# Editing an antibody Fv against a FeoA-like protein

Target, ferrous iron transporter FeoA-like domain-containing protein: MDLTSLQKGQQAKVKGIKEGCPYEIKQRLLDLGFVHGAAIRIQNISPLGDPIAYEIHRTLICLRKEDALYVGIEIKEGNKDDK

Starting Fv, with heavy (HC) and light (LC) chains each numbered sequentially: VH: EVQLVESGGGLVQPGGSLRLSCAASGFPFSDFPMNWVRQAPGKGLEWVGEIRSKANSYTTHYAESVKGRFTISRDDSKNSLYLQMNSLKTEDTAVYYCARIIRGYPGIRVIELRNTPWGQGTTVTVSS VL: DIVMTQTPLSLSVTPGQPASISCKSSQSLLSSDGRIFVNWVLQKPGQSPQRLIYELSNRFSGVPDRFSGSGSGTDFTLKISRVEAEDVGVYYCMQVSSPPTFGQGTKLEIK

Co-folded model of the target and the binder:
């Protein structure tokens, strides 16, 4: 599951950066705190639905869908099943 | 409260060594790159170097003026950043700040930067 | 290294009047996505540097709207629409496209 699956009101933790992410993009995401275990949530959605502003480590970072696809997540809230 | 507190400054002779420390609190220090910046008396700010997080393999980069003489390290278990300064020169005399500086990232827009503190600085004087 | 050159190096302003500080880079700072990674910081007397502007024109939270940044390729400007007594200090431009480098600073004083 990737960051584009997150909906407003859900909380998630970052699992890591997916394989296939270009090296420079991966380094930038990691420097911004997109590391394993980091809590992430949607802060704002633009009127056009892209880009989306995420809050991670009390920092607001705007990502386009093509970059958010590389961020693996585990959704914490709303998961009632045994996952 | 987010804080960075530098220590370890002092008077040292040319050719000497000194180790600076920076204690971080109030933010997830281990997840972010950290920087040293210095300010010579009556002069402007000069970036000294950076160390990246464990996720980026603790990679370091240095300004040309200090490369080979200064080493940046960190101990994430102690929320501490270090600057080992060797072969000190008179031009290394400065107030040394630790700081979190976020570099420009094409393709990634940062809307609001929080937890980007600067410390109060520690003074290093290199003189005969 | 990218050199950042500020003018003027010193500025005296009557309270309530505008101020303008120029910063020029030794090479274009236009990134591959069309953005410019120039920041502005303020160092008030006896204090550590504090953030003002990031990515050319964006104010940090809590920075008054009388501060504005603009520019293109190699020429960047910080403007203060109405200078107040609390604005005294040294202003630095800073590029963060590569290993960071700072301008020399512009000292703002109240006349």
């Amino acid at each position: 599951m990737d960051l584009t699956s997150l909906q407003k009101g859900q909380q998630a933790k970052v699992k890591g950066i997916k394989e296939g992410c270009p090296y420079e993009i991966k380094q930038r995401l990691l420097d911004l705190g997109f590391v394993h275990g980091a809590a992430i949530r949607i802060q704002n959605i633009s009127p056009l639905g892209d880009p989306i502003a995420y809050e991670i480590h009390r920092t607001l970072i705007c990502l386009r869908k093509e970059d958010a696809l590389y961020v693996g997540i585990e959704i914490k809230e709303g998961n009632k099943d045994d996952k | 409260e987010v804080q960075l507190v530098e220590s370890g400054g002092g008077l040292v002779q040319p050719g000497g060594s000194l180790r600076l420390s920076c204690a971080a609190s109030g933010f997830p220090f281990s997840d972010f790159p950290m920087n040293w910046v210095r300010q010579a008396p009556g002069k402007g700010l000069e970036w000294v170097g950076e160390i990246r997080s464990k996720a980026n393999s603790y990679t370091t980069h240095y300004a040309e003026s200090v490369k080979g003489r200064f080493t940046i390290s960190r101990d994430d278990s102690k929320n501490s950043l270090y600057l080992q300064m060797n072969s000190l020169k008179t031009e290394d005399t400065a107030v040394y700040y630790c700081a979190r500086i976020i570099r420009g990232y094409p393709g990634i827009r940062v809307i609001e930067l929080r937890n980007t503190p600067w410390g109060q600085g520690t003074t290093v004087t290199v003189s005969s | 290294d990218i050199v950042m050159t500020q003018t003027p190096l010193s500025l005296s302003v009557t309270p309530g009047q505008p101020a303008s500080i120029s910063c020029k880079s030794s090479q274009s700072l236009l990134s591959s996505d069309g953005r410019i990674f120039v920041n502005w910081v303020l160092q008030k007397p006896g204090q550590s540097p504090q953030r003002l502007i990031y990515e050319l024109s964006n104010r940090f939270s809590g920075v008054p709207d009388r501060f504005s940044g603009s520019g293109s390729g190699t020429d960047f400007t910080l403007k203060i629409s109405r200078v107040e007594a609390e604005d005294v200090g040294v202003y630095y431009c800073m590029q963060v496209s590569s290993p960071p480098t700072f301008g020399q600073g512009t000292k703002l004083e109240i006349k």

All structures and changes in binding described here are computed predictions, not measurements.

## Round 1

Problem: Starting from this Fv as the parent, what does HC F32->N + P33->R do in CDR-H1?

Solution: The pair is predicted to diminish binding. HC R33 forms a salt bridge with target D31, where proline had packed, but HC N32 gives up the phenylalanine's contact with target H57. HC N56 also loses its hydrogen bond to target D31. These losses probably outweigh the new charge pair.

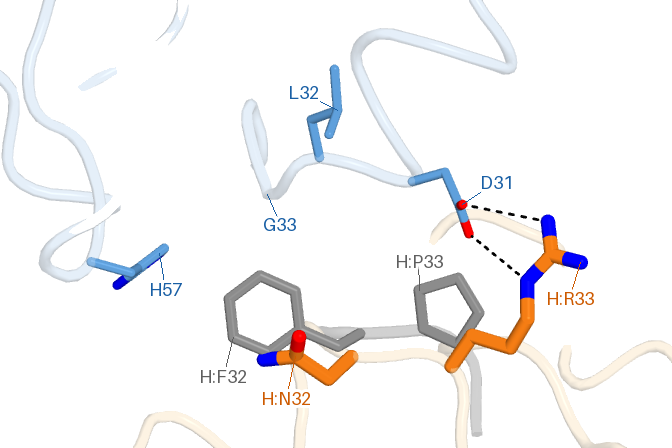
HC F32->N + P33->R, with old side chains gray, new ones orange, and target D31, L32, G33 and H57 blue. These views use one predicted model apiece and draw its polar contacts as dashes; the description keeps to bonds found in a majority of the models.

## Round 2

Problem: How does HC P106->E + I108->M fare in CDR-H3?

Solution: Predicted binding is about the same, so the parent stays. HC M108 keeps isoleucine's contacts with target R28, L29, L32 and L63 and also reaches target I25. HC E106 loses proline's packing and backbone hydrogen bond with target R28. Gain and loss may cancel.

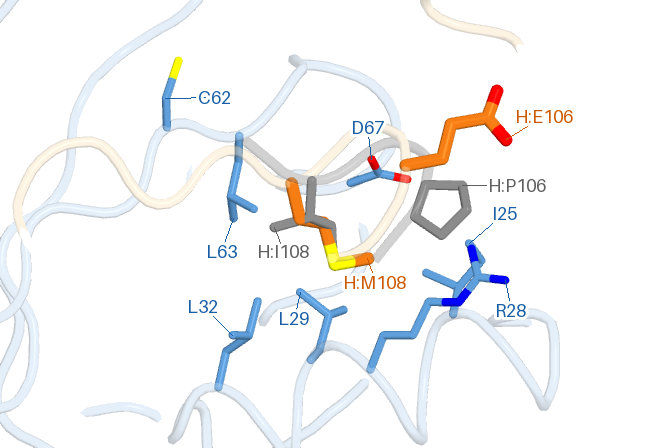
HC P106->E + I108->M among target I25, R28, L29, L32 and L63.

## Round 3

Problem: What follows from HC P33->H + I102->F, in CDR-H1 and CDR-H3?

Solution: The design is expected to be a far weaker binder. In the parent, HC P33 rests against target D31, while HC I102 has no lasting contact. The larger rings may not fit, but the edited complex is modelled too uncertainly to tell.

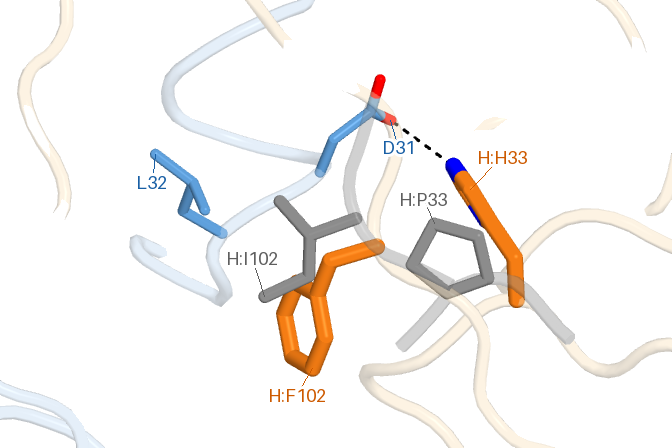
HC P33->H + I102->F with target D31 and L32.

## Round 4

Problem: What is the effect of HC G107->R in CDR-H3?

Solution: It is predicted to boost binding and is carried forward. Glycine only grazes target D67, whereas arginine lies against target I25 and forms salt bridges with target E66 and D67. A long, positive side chain apparently suits this acidic patch, even though HC I108 loses contact with target L32.

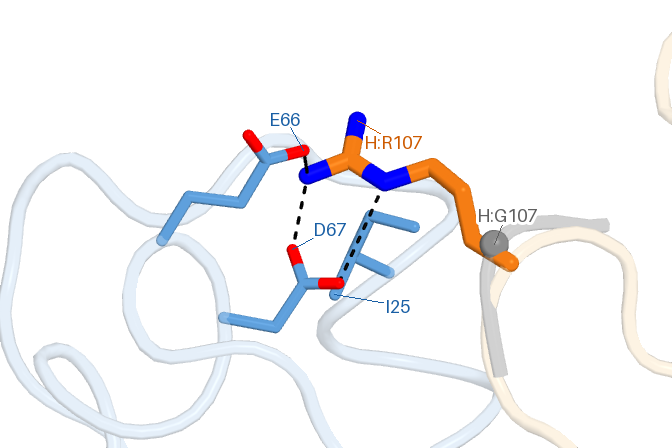
HC G107->R with target I25, E66 and D67.

## Round 5

Problem: What happens with HC R107->K, another positive residue at the same position?

Solution: Predicted binding is weaker, and arginine stays. Lysine still meets target I25 but loses the salt bridges to target E66 and D67. Charge alone seems insufficient: arginine's longer reach and broad guanidinium group probably let it engage both acids.

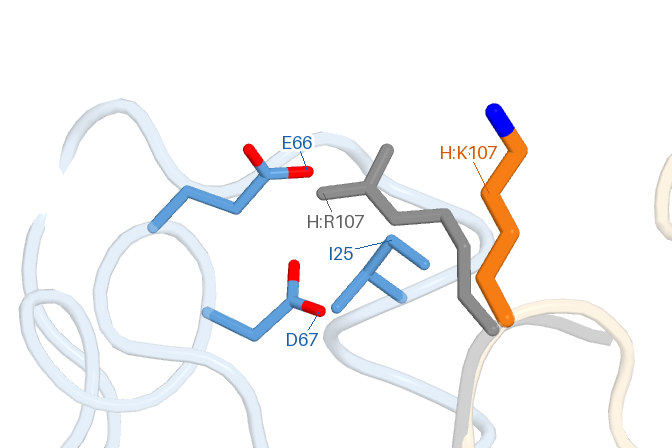
HC R107->K with target I25, E66 and D67.

## Round 6

Problem: How does HC G104->F + L113->V, in CDR-H3, compare with the parent?

Solution: It is predicted to destabilize the complex. HC G104 brushes target R28 and HC L113 brushes target T59, while neither replacement holds a contact. Such faint contacts hardly explain the result, and a changed loop shape is only a guess.

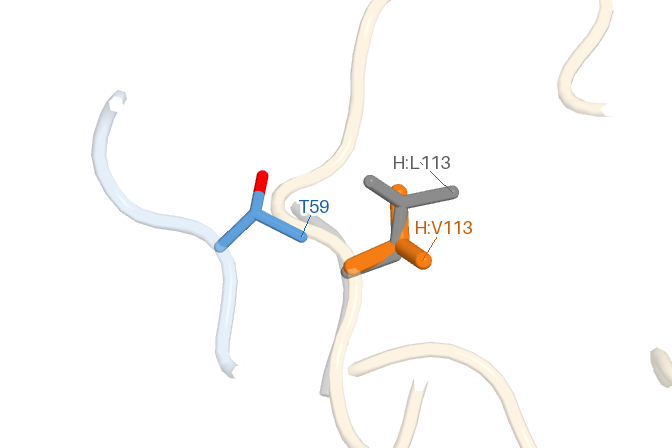
HC L113->V beside target T59.

## Round 7

Problem: What does HC N56->L + Y105->F do, in CDR-H2 and CDR-H3?

Solution: Predicted binding is essentially unchanged, and the parent remains. HC L56 trades hydrogen bonds with target Q27 and D31 for packing in the same place. HC F105 stays on target R28 but shifts from target D31 and L32 to E24 and I25. New contacts elsewhere, including an HC I108 backbone hydrogen bond to target R28, may offset the losses.

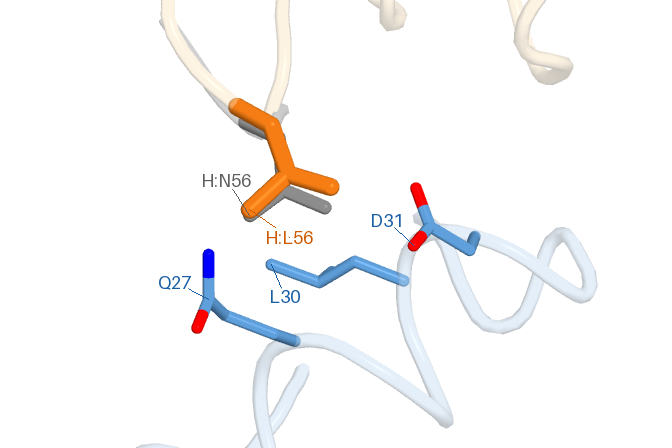
HC N56->L with target Q27, L30 and D31.

## Round 8

Problem: What comes of HC P33->N + R107->L, in CDR-H1 and CDR-H3?

Solution: The pair is predicted to diminish binding sharply, and no reliable bound arrangement emerges. Leucine cannot reproduce arginine's salt bridges to target E66 and D67, a likely cost. Removing the proline that sits against target D31 may add to it.

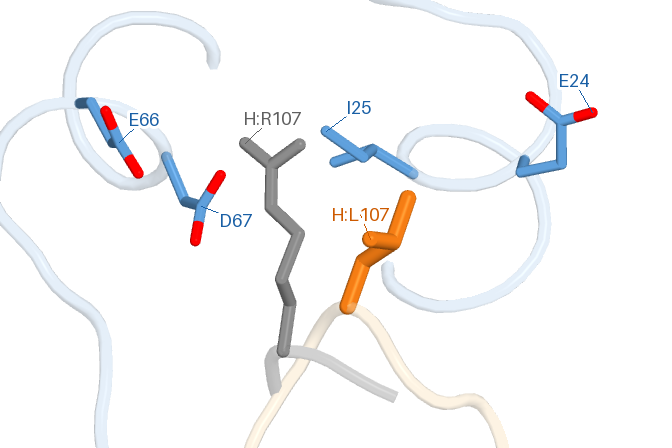
HC R107->L with target E24, I25, E66 and D67.

## Round 9

Problem: How does the complex respond to HC P106->L + V110->M in CDR-H3?

Solution: Predicted binding is weaker. HC L106 keeps the packing against target R28 and adds a backbone hydrogen bond to it. HC M110 retains target L32 but loses target I61. Branched valine may suit that target strand better, or proline's rigidity may matter.

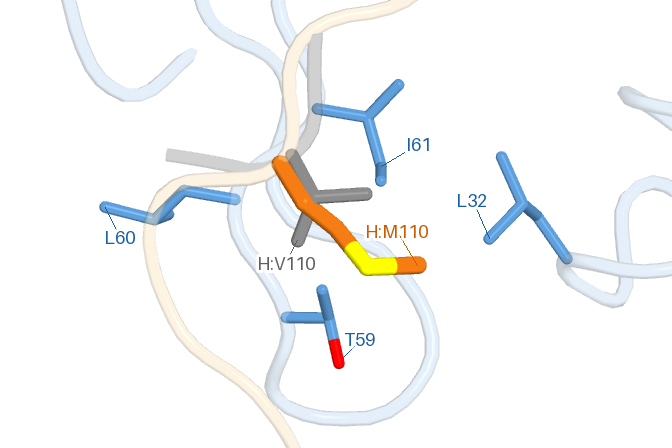
HC V110->M with target L32, T59, L60 and I61.

## Round 10

Problem: What results from HC Y105->P + R109->K in CDR-H3?

Solution: The edits are predicted to destabilize the complex greatly. HC P105 keeps target R28 but loses tyrosine's contacts with target D31 and L32, and HC R114 stops packing against target R58. HC K109 preserves the backbone pairing with target C62. Proline may distort the loop, though its share is not isolated.

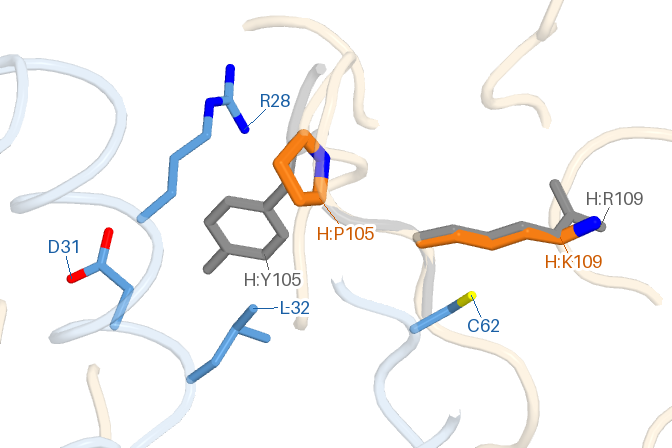
HC Y105->P + R109->K with target R28, D31, L32 and C62.

## Round 11

Problem: What changes with HC E112->L in CDR-H3?

Solution: Predicted binding holds level, so the parent stays. Both residues lie against target L60 and hydrogen-bond to it backbone to backbone. That bond needs no particular side chain, which may explain the tolerance.

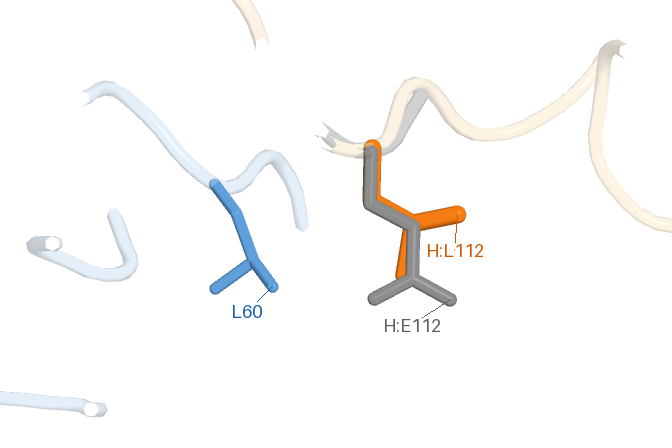
HC E112->L beside target L60.

## Round 12

Problem: How does HC D31->S + Y105->G fare, in CDR-H1 and CDR-H3?

Solution: This design is expected to be a stronger binder and becomes the parent. HC S31 only skims target V35 and H57, where aspartate had packed. HC G105 gives up tyrosine's packing on target R28, D31 and L32. However, HC I108 gains a backbone hydrogen bond to target R28, and HC R52 and N56 swap their earlier contacts with target Q27 for new hydrogen bonds to it. Smaller residues may let the loops settle, but neither edit can be credited alone.

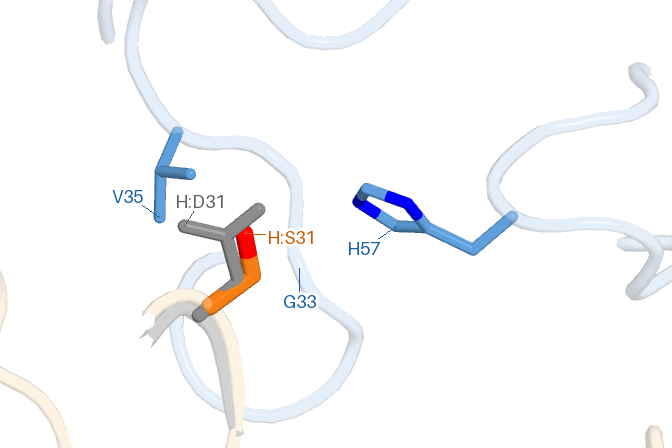
HC D31->S with target G33, V35 and H57.

## Round 13

Problem: What does LC I36->A + S97->T do, in CDR-L1 and CDR-L3?

Solution: Predicted binding is much the same, and the edits are dropped. Neither position holds a target contact before or after. A salt bridge appears between LC E55 and target R28, without evident benefit.

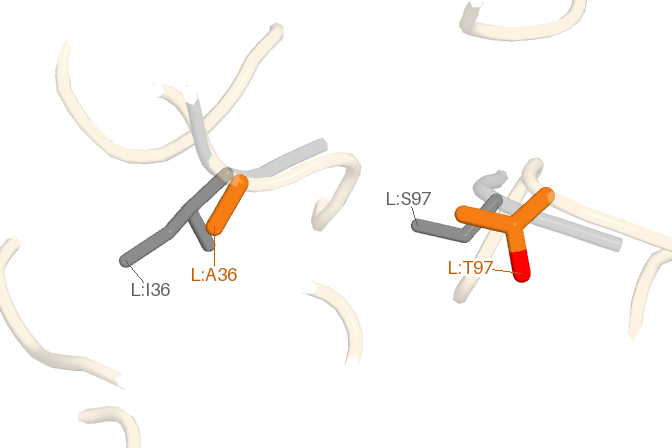
LC I36->A + S97->T, with no target residue near enough to draw.

## Round 14

Problem: What is the effect of HC I102->V + T116->I in CDR-H3?

Solution: The pair is predicted to stabilize the complex and is carried forward. HC I102 grazes target R28, D31 and L32, valine grazes only the last, and HC position 116 has no steady partner either way. Elsewhere, HC R100 gains a hydrogen bond to the backbone of target D31, while HC V110 loses target L32. The benefit is probably indirect, through loop positioning.

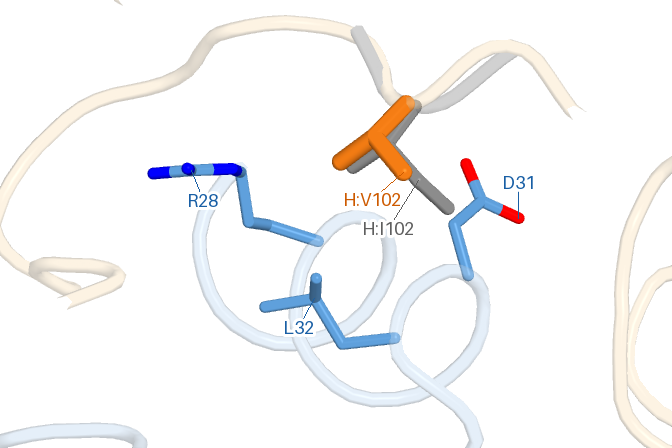
HC I102->V with target R28, D31 and L32.

## Round 15

Problem: What follows from HC R107->G + R114->E in CDR-H3?

Solution: Predicted binding is weaker, so the parent stands. HC E114 turns a like-charge encounter with target R58 into a salt bridge, but HC G107 forfeits the bridges to target E66 and D67. Given round 4, that loss likely dominates. The value of HC E114 alone is unknown.

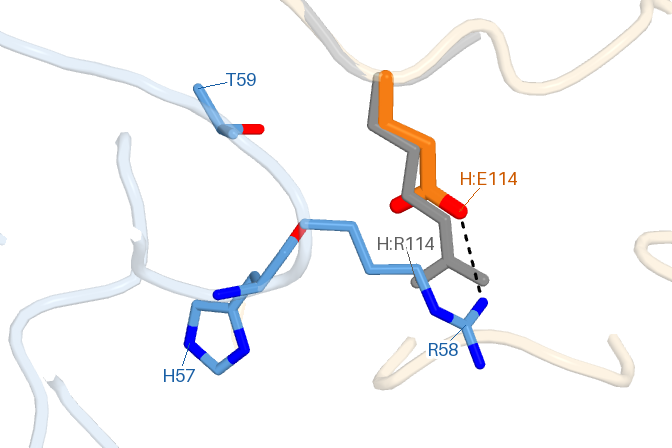
HC R114->E with target H57, R58 and T59.

## What the predictions favor

The best design comes from round 14 and carries HC D31->S + I102->V + Y105->G + G107->R + T116->I. It is expected to be a far stronger binder than the start, and its interface is modelled with confidence.

Final sequences: VH: EVQLVESGGGLVQPGGSLRLSCAASGFPFSSFPMNWVRQAPGKGLEWVGEIRSKANSYTTHYAESVKGRFTISRDDSKNSLYLQMNSLKTEDTAVYYCARIVRGGPRIRVIELRNIPWGQGTTVTVSS VL: DIVMTQTPLSLSVTPGQPASISCKSSQSLLSSDGRIFVNWVLQKPGQSPQRLIYELSNRFSGVPDRFSGSGSGTDFTLKISRVEAEDVGVYYCMQVSSPPTFGQGTKLEIK

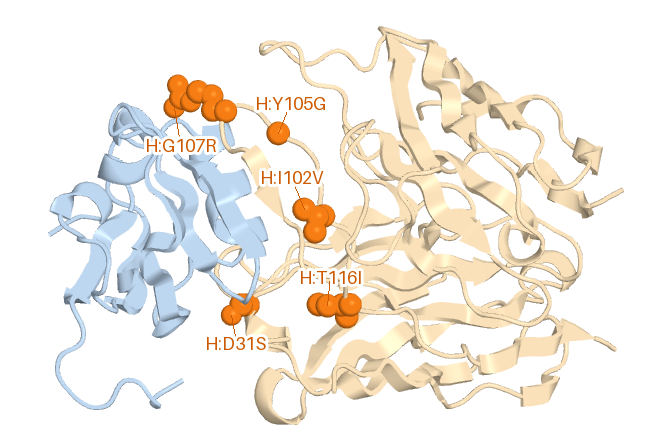
The whole final complex, with the target pale blue, the binder pale orange and side chains that differ from the start as orange spheres.

The clearest predicted preference is for arginine at HC 107, against target I25, E66 and D67. Next to it, the predictions favor hydrophobic residues: isoleucine or perhaps methionine at HC 108 for target L29 and L63, and valine at HC 110 for target I61. The backbones of HC R109, I111 and E112 pair with the target strand at L60 and C62, and HC 112 also accepts leucine.

Along the target helix, polar HC R52, N56 and R100 engage target D31, with the first two also reaching target Q27, while the CDR-H3 backbone holds target R28. The rings of HC P28 and F32 cover target H57. Smaller residues at HC 31, 102 and 105 are favored, though only on evidence from paired edits.

The predictions argue against lysine or glycine at HC 107. Less certainly, because other edits accompany them, they also disfavor leucine there, proline at HC 105, and replacing HC P33 with arginine, histidine or asparagine.